# Designing a minibinder against an HxlR-family regulator

The site on this target, an HxlR-family DNA-binding transcriptional regulator from Actinomycetota, mixes charged side chains with aromatic rings and stretches of exposed backbone. A binder has to cover that uneven surface while compensating for the water it strips from the polar groups. The structures and binding effects described here, however plausible, are computed and have not been measured.

Target sequence: MSERDFRHRLTADSVGRALELVGERWTLLILRETFFGVRRYGQLARHLGIPRPTLSARLKKLVEAGLLEKVAYEEDKHEYRLTDSGKALFPAVIALMNWGDTYLPAPEGPPILLRHNECGEHADPFLACGHCGGEITANGVTPEPGPGFVTR

Starting binder, 66 residues: MTLAEKLWELVKEVGNAYAQMYYYAWLESGESQEGLDALLAFLAAEERANNRPYNPDDPDYDKLFQ

Folding the sequences together gives this model.
């Protein structure tokens, strides 16, 4: 296996594949806005201050990838709504928000708090193992080859 | 209808979390004039943004709105 083939395999891994869709500047911020119900092109542009050609390219890519769908709400007018696969990225966006609020705090504190409707408190998210309920930590896992690990 | 009820209908029409946050900030301030001004400015800006169409298939479209 050449050095180029090895690097291609690593960049095409699970995280690398996700970053091909959401790793460009603005893309996760667009998704954050859509989680907050900002669905229309002009509102997205205003909230983010993103250049219009860039917003258009990002939205087209997100629709083609199936993370957003373009939905008519009036004749010749459309809005962008999250699909189930787009909603599945919510935990990643919230982890980034929580990390930013903790390690890069604004002087006034977090600008947005999320109320967890089931318990009534402001959400305090962590990543838990579905088998035991214990928190998954950086030092608490051992990587192992999965079925997609190429040995040849 | 009360002012709060009328404003809530506008907030629902905008339909995003930011409109709701401005509304609740106004209520939490005791319905202060400052909170009301911020809410109304936000709602007006959302409406203006929604009325600026964009056609990505027209290469000169952004020049018409510069």
């Amino acid at each position: 296996m050449s050095e180029r083939d090895f690097r291609h395999r690593l960049t095409a891994d699970s995280v690398g594949r996700a970053l091909e869709l959401v790793g460009e500047r603005w893309t996760l911020l667009i998704l954050r806005e859509t989680f907050f119900g900002v669905r229309r092109y002009g509102q997205l542009a205003r909230h983010l201050g993103i250049p219009r050609p860039t917003l258009s390219a990002r939205l087209k890519k997100l629709v083609e990838a199936g993370l957003l769908e373009k939905v008519a709400y009036e004749e010749d007018k459309h809005e962008y709504r999250l699909t189930d696969s787009g909603k599945a990225l919510f935990p990643a966006v919230i982890a980034l928000m929580n990390w930013g609020d903790t390690y890069l705090p604004a002087p006034e504190g977090p600008p947005i708090l999320l109320r967890h409707n089931e318990c009534g408190e402001h959400a305090d998210p962590f990543l838990a193992c579905g088998h035991c309920g214990g928190e998954i930590t950086a030092n608490g896992v051992t990587p192992e080859p999965g079925p997609g690990f190429v040995t040849r | 209808m009360t002012l709060a009820e009328k404003l809530w209908e506008l907030v629902k029409e905008v339909g995003n979390a930011y409109a709701q946050m401005y509304y609740y900030a106004w209520l939490e301030s005791g319905e202060s004039q400052e909170g009301l001004d911020a809410l109304l400015a936000f709602l007006a800006a959302e409406e203006r943004a929604n009325n600026r169409p964009y056609n990505p298939d027209d290469p000169d479209y952004d020049k018409l709105f510069q």

Each mutant is built on, and compared with, the parent sequence, meaning the best design up to that point.

## Glu46Leu

With Glu46Leu, the predicted association of the binder with the target deteriorates sharply. In the parent sequence, Glu46 on the binder's third helix forms a salt bridge with target Arg46, hydrogen-bonds to target His47 and lies against target Gln43. Leucine offers similar bulk but can make neither polar interaction, which may be why the mutant cannot be placed reliably on the target. Glu46 stays.

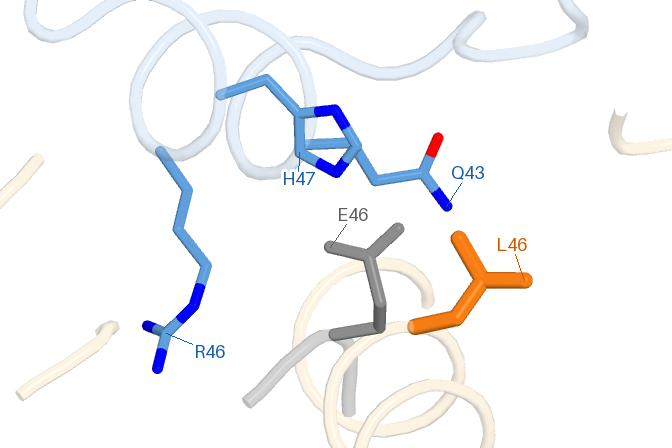
Glu46Leu beside target Gln43, Arg46 and His47, with the old side chain in gray, the new one in orange and target residues in blue. In every panel, a dashed line is a polar contact in that particular model; the text counts only contacts that most of the models share.

## Asp62Tyr

The Asp62Tyr variant is predicted to bind about as well as the parent sequence. Asp62, in the binder's fourth helix, has no lasting contact with the target. The tyrosine reaches target Pro53, and binder Phe65 comes to rest against target Arg52. This extra contact brings no evident benefit, and the mutation is not kept.

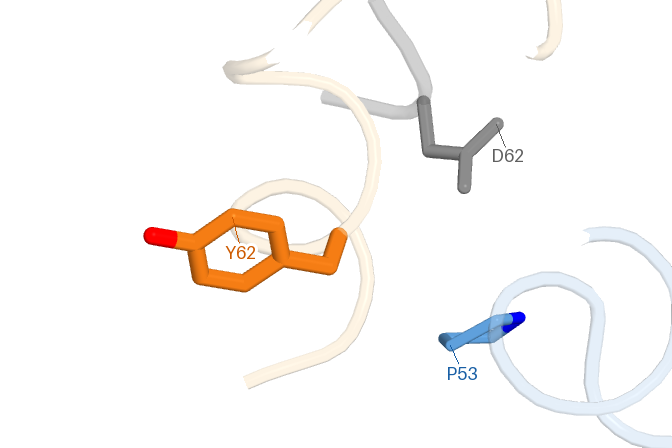
Asp62Tyr near target Pro53, with the old binder laid onto the new pose.

## Pro56Gly

Against the parent sequence, Pro56Gly is expected to tie on binding. The binder's loop proline only grazes target Ser56, and the glycine only grazes target Tyr41, while binder Ala49 loses contact with target Gly42. Neither the proline's ring nor its rigidity appears to matter much here. The parent sequence is unchanged.

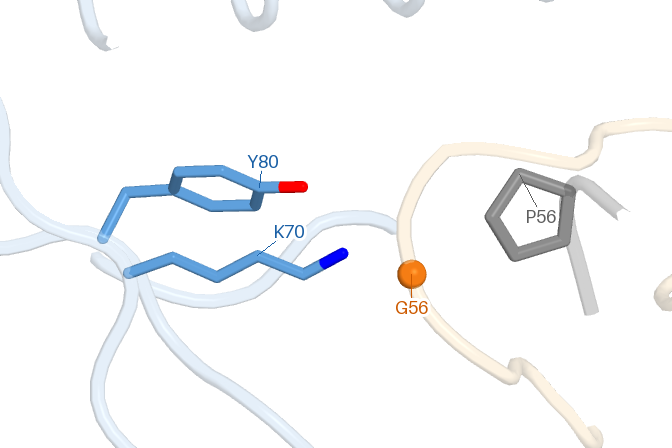
Pro56Gly with target Lys70 and Tyr80, the old binder laid onto the new pose.

## Phe42Leu and Tyr54Met

Modelling suggests that Phe42Leu with Tyr54Met hinders recognition of the target. Binder Phe42, in the third helix, rests on target His47, and the loop residue Tyr54 lies against target Tyr41, Arg52 and Ser56. Both replacements only skim the surface, and binder Asn50 loses its hydrogen bond to target Tyr73.

New contacts, including a salt bridge from binder Asp58 to target Lys70, do not make up the difference. Flat rings may fit these surfaces better than aliphatic chains, but the two mutations cannot be judged separately. Both are dropped.

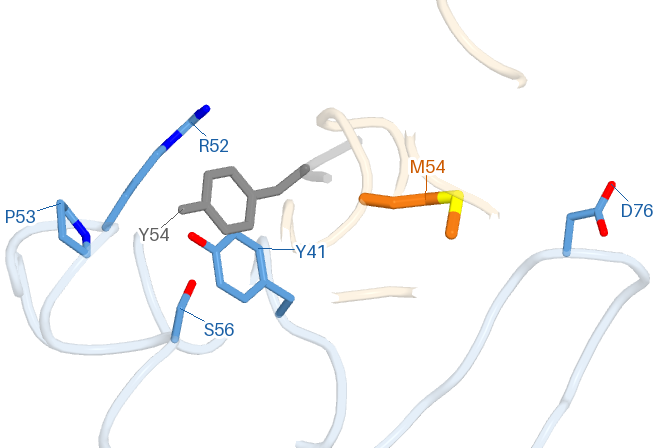
Tyr54Met among target Tyr41, Arg52, Pro53, Ser56 and Asp76.

## Pro53Glu

Pro53Glu is flagged for a possible gain in predicted affinity. The binder's loop proline makes no consistent contact, whereas the glutamate forms a salt bridge with target Lys70, hydrogen-bonds to target Tyr80 and lies against both that ring and target Tyr41. Glutamate plausibly suits this spot because its methylenes can sit by the rings while its carboxylate meets the polar partners.

The surrounding loop also resettles. Binder residues 50 and 52 make backbone hydrogen bonds to target Arg52, and binder Asn51 bonds to the backbone of target Gly42. A few contacts go, including the bond from binder Asn50 to target Tyr73. This mutant becomes the parent sequence.

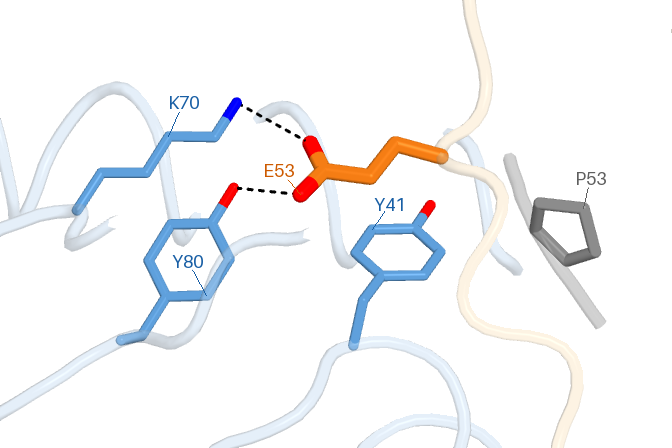
Pro53Glu with target Tyr41, Lys70 and Tyr80, the old binder laid onto the new pose.

## Glu46Asp and Glu53Lys

Glu46Asp with Glu53Lys is predicted to bind far more weakly than the parent sequence, and no dependable complex emerges. Aspartate keeps the charge at binder position 46 but is a methylene shorter, so it may struggle to reach target Arg46 and His47. Lysine at 53 puts a positive charge where the glutamate pairs with target Lys70. Either could be responsible, and both glutamates are retained.

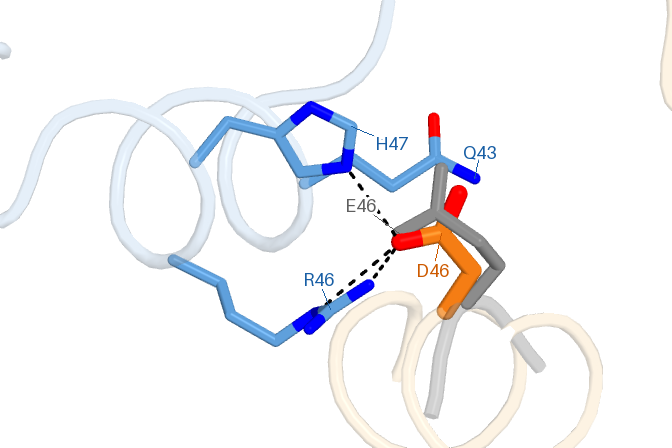
Glu46Asp beside target Gln43, Arg46 and His47.

## Glu46Lys and Asn51Glu

With Glu46Lys and Asn51Glu, the modelled association deteriorates severely, again leaving no trustworthy binding arrangement. The lysine reverses the charge facing target Arg46, while the glutamate replaces the loop asparagine that bonds to the backbone of target Gly42. Since Glu46Leu alone is so damaging, position 46 is the likelier cause, and little can be concluded about Glu51. Neither mutation is kept.

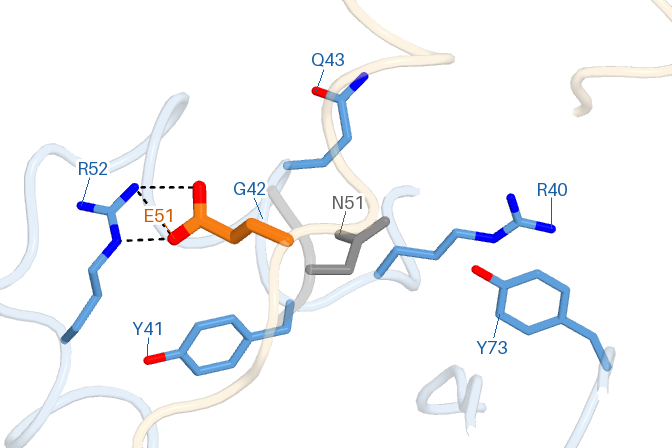
Asn51Glu amid target Arg40, Tyr41, Gly42, Gln43, Arg52 and Tyr73.

## Ala17Asp

The Ala17Asp variant is expected to bind about as avidly as the parent sequence. Ala17, in the binder's second helix, touches target Phe36 and shares a backbone-to-backbone hydrogen bond with it. Aspartate preserves both interactions. A main-chain bond needs no particular side chain, which probably explains the tolerance. Ala17 stays.

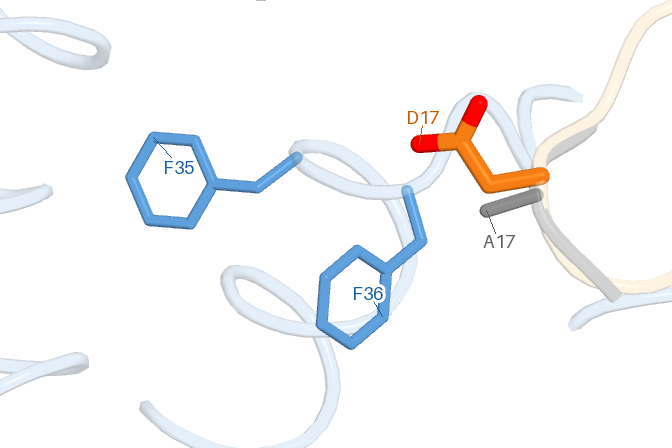
Ala17Asp next to target Phe35 and Phe36.

## Asn50Asp and Asn51Asp

Against the parent sequence, Asn50Asp with Asn51Asp is predicted to win on binding. Both mutations add negative charge to the binder's loop with little change in shape. Asp50 keeps the backbone hydrogen bond to target Arg52. Asp51 keeps the bond to the backbone of target Gly42 and now also lies against target Arg40, forming a salt bridge. Binder Glu46 and Ala49 gain backbone hydrogen bonds to that same arginine.

Engaging Arg40 is a reasonable explanation, although neither aspartate is tested alone. The pair is carried forward with Glu53 as the new parent sequence.

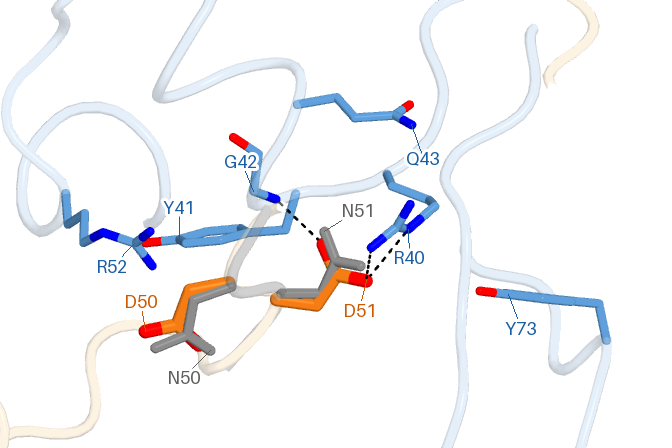
Asn50Asp and Asn51Asp with target Arg40, Tyr41, Gly42, Gln43, Arg52 and Tyr73.

## Arg52Gln

Modelling suggests that Arg52Gln in the binder's loop hinders recognition of the target. The backbone hydrogen bond from this position to the target's own Arg52 survives, and binder Asp51 even gains a hydrogen bond to target Tyr73. The contacts do not explain the loss. The binder keeps its arginine.

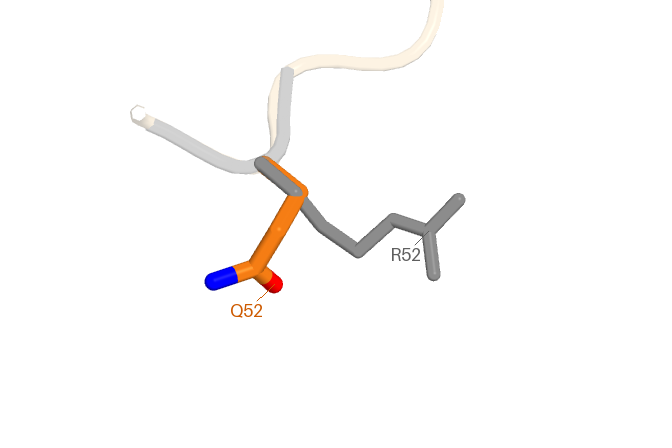
Arg52Gln in the binder, with no target residue close enough to be drawn.

## Ala49Leu and Tyr54Asp

Ala49Leu with Tyr54Asp is flagged for a possible large loss of predicted affinity. Binder Ala49 nestles against target Gly42 and Gln43 and bonds through its backbone to target Arg40, whereas leucine holds no stable contact. Binder Tyr54 covers target Arg52 and Pro53 and makes a backbone hydrogen bond to target Tyr41, whereas aspartate only brushes Tyr41 and Arg52.

The salt bridge from binder Asp51 to target Arg40 also disappears. Crowding at 49, loss of the ring at 54, or both may dislodge the loop. The mutant is discarded.

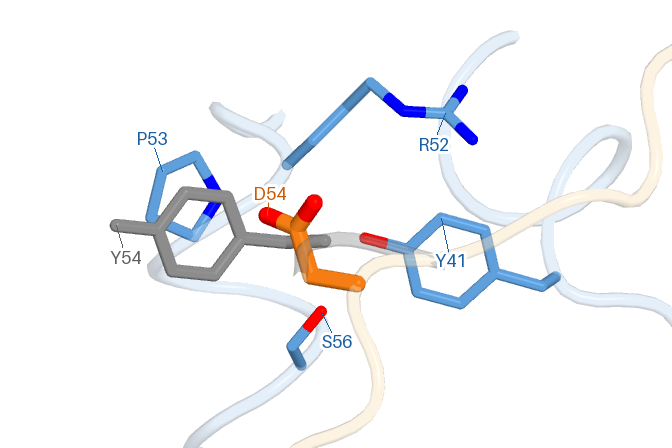
Tyr54Asp near target Tyr41, Arg52, Pro53 and Ser56.

## Glu46Ser and Ala49Lys

Compared with the parent sequence, Glu46Ser with Ala49Lys is computed to bind much more weakly. The short, neutral serine gives up the bonds to target Arg46 and His47 and keeps only a glancing contact with target Gln43. The lysine leaves the alanine's niche and just reaches target Lys77.

Binder Asp51 loses its salt bridge to target Arg40, and binder Arg48 ends up against the like-charged target Arg46. Removing an acid and adding a base probably suits this positive surface poorly, though the share of each is unknown. Neither is kept.

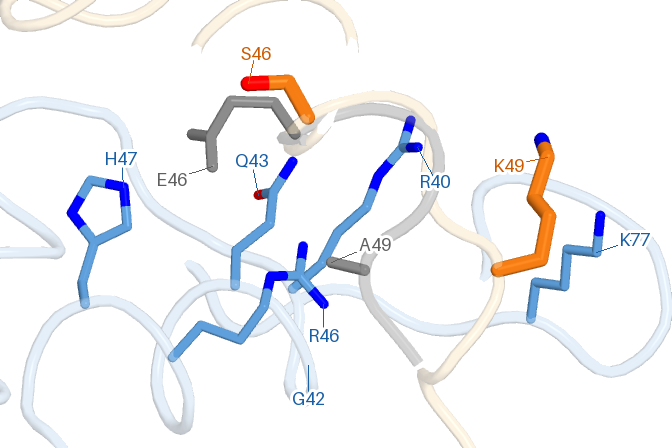
Glu46Ser and Ala49Lys with target Arg40, Gly42, Gln43, Arg46, His47 and Lys77.

## Asp51Tyr and Phe65Trp

With Asp51Tyr and Phe65Trp, the predicted association deteriorates. In the binder's fourth helix, tryptophan rests on target Arg52 as phenylalanine does in the parent sequence. Tyr51 trades the salt bridge to target Arg40 for contacts with target Tyr41, Gly42 and Arg52, including a hydrogen bond to the last.

Binder Asp50 takes over the salt bridge and bonds to target Tyr73, but the backbone hydrogen bonds from binder residues 46 and 49 to Arg40, and from 50 to Arg52, are lost. The loop's exact fit may therefore matter as well as its charge pairing, although the tryptophan cannot be ruled out. Both mutations are dropped.

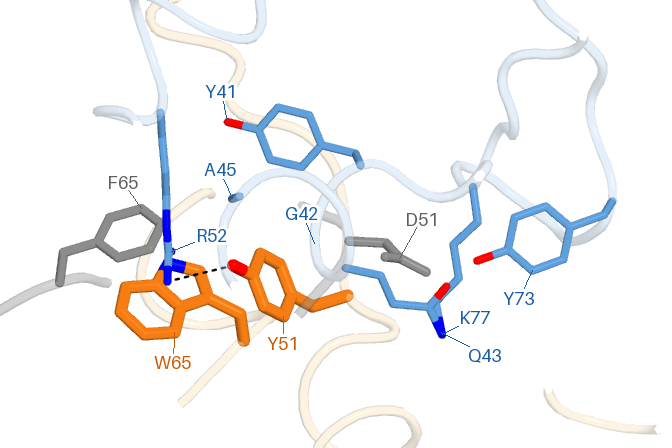
Asp51Tyr and Phe65Trp, with target residues including Tyr41, Gly42, Arg52 and Tyr73.

## Tyr18Leu

The Tyr18Leu variant is predicted to bind less avidly than the parent sequence. From the binder's second helix, Tyr18 hydrogen-bonds to target Glu33 and fits among target Phe36, Val38 and His47. Leucine retains only the His47 contact, and binder Phe42 loses its own contact with that histidine. The pocket seems to favor the reach of a ring with a polar tip, so Tyr18 stays.

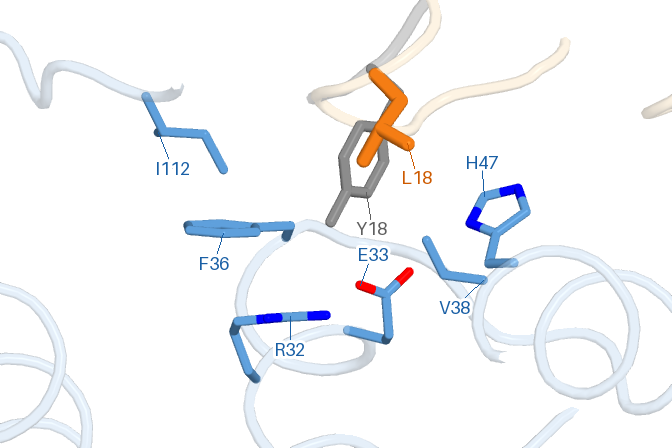
Tyr18Leu among target Arg32, Glu33, Phe36, Val38, His47 and Ile112.

## Lys6Glu and Glu53Pro

Against the parent sequence, Lys6Glu with Glu53Pro is expected to lose on binding. Position 6, in the binder's first helix, makes no persistent contact as either residue. Restoring proline at 53 leaves a contact with target Tyr41 but removes the salt bridge to target Lys70 and the hydrogen bond to target Tyr80. Given the predicted gain from Pro53Glu alone, the reversion is the probable cause. The parent sequence stands.

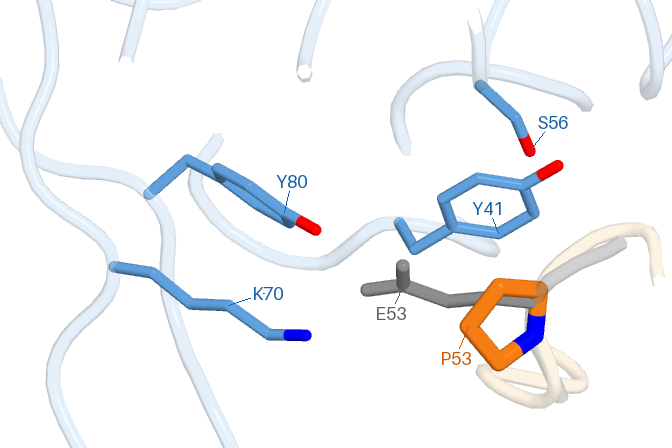
Glu53Pro with target Tyr41, Ser56, Lys70 and Tyr80.

## Asn16Ile and Met21Glu

Modelling suggests that Asn16Ile with Met21Glu impairs recognition of the target. Binder Asn16 lies against the target loop at Gly37 and Val38, where the branched isoleucine makes only light contact. Met21, in the binder's second helix, meets target Ile112, a nonpolar partner that glutamate hardly reaches. Either loosening could account for the result, which a new hydrogen bond from binder Glu46 to target Gln43 does not offset. Neither mutation is kept.

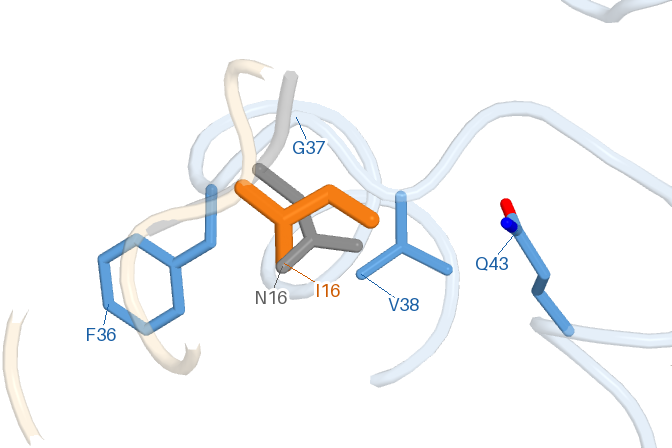
Asn16Ile beside target Phe36, Gly37, Val38 and Gln43.

## The resulting design

The best design carries Asn50Asp, Asn51Asp and Pro53Glu. It is predicted to bind far better than the starting binder, and its interface is modelled with confidence.

Final sequence: MTLAEKLWELVKEVGNAYAQMYYYAWLESGESQEGLDALLAFLAAEERADDREYNPDDPDYDKLFQ

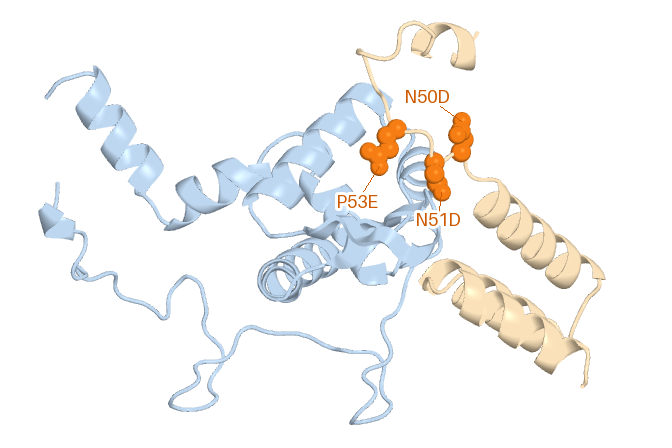
The whole final complex, with the target in pale blue, the binder in pale orange and the side chains that differ from the start as orange spheres.

## What this target wants from a binder

The predictions favor acidic side chains placed against specific basic partners. Binder Glu46 pairs with target Arg46 and His47, and every mutant that replaces it fares far worse. Glu53 pairs with target Lys70 and Tyr80. Asp50 and Asp51 are favored together, with Asp51 engaging target Arg40. Acid is no general remedy, since Ala17Asp makes no evident difference and the mutants containing Tyr54Asp or Met21Glu fare worse.

The predictions also favor tyrosine at binder position 18, by target Glu33 and Phe36, and arginine at 52, for reasons that remain unclear. Evidence from double mutants alone supports keeping rings at 42 and 54, a small residue at 49, asparagine at 16 and methionine at 21. Positions 17, 56 and 62 tolerate the substitutions tried. The changes to avoid are those that remove the paired carboxylates, bring positive charge toward the target's basic residues, or disturb the backbone hydrogen bonds that hold the binder's loop against target Arg40 and Arg52.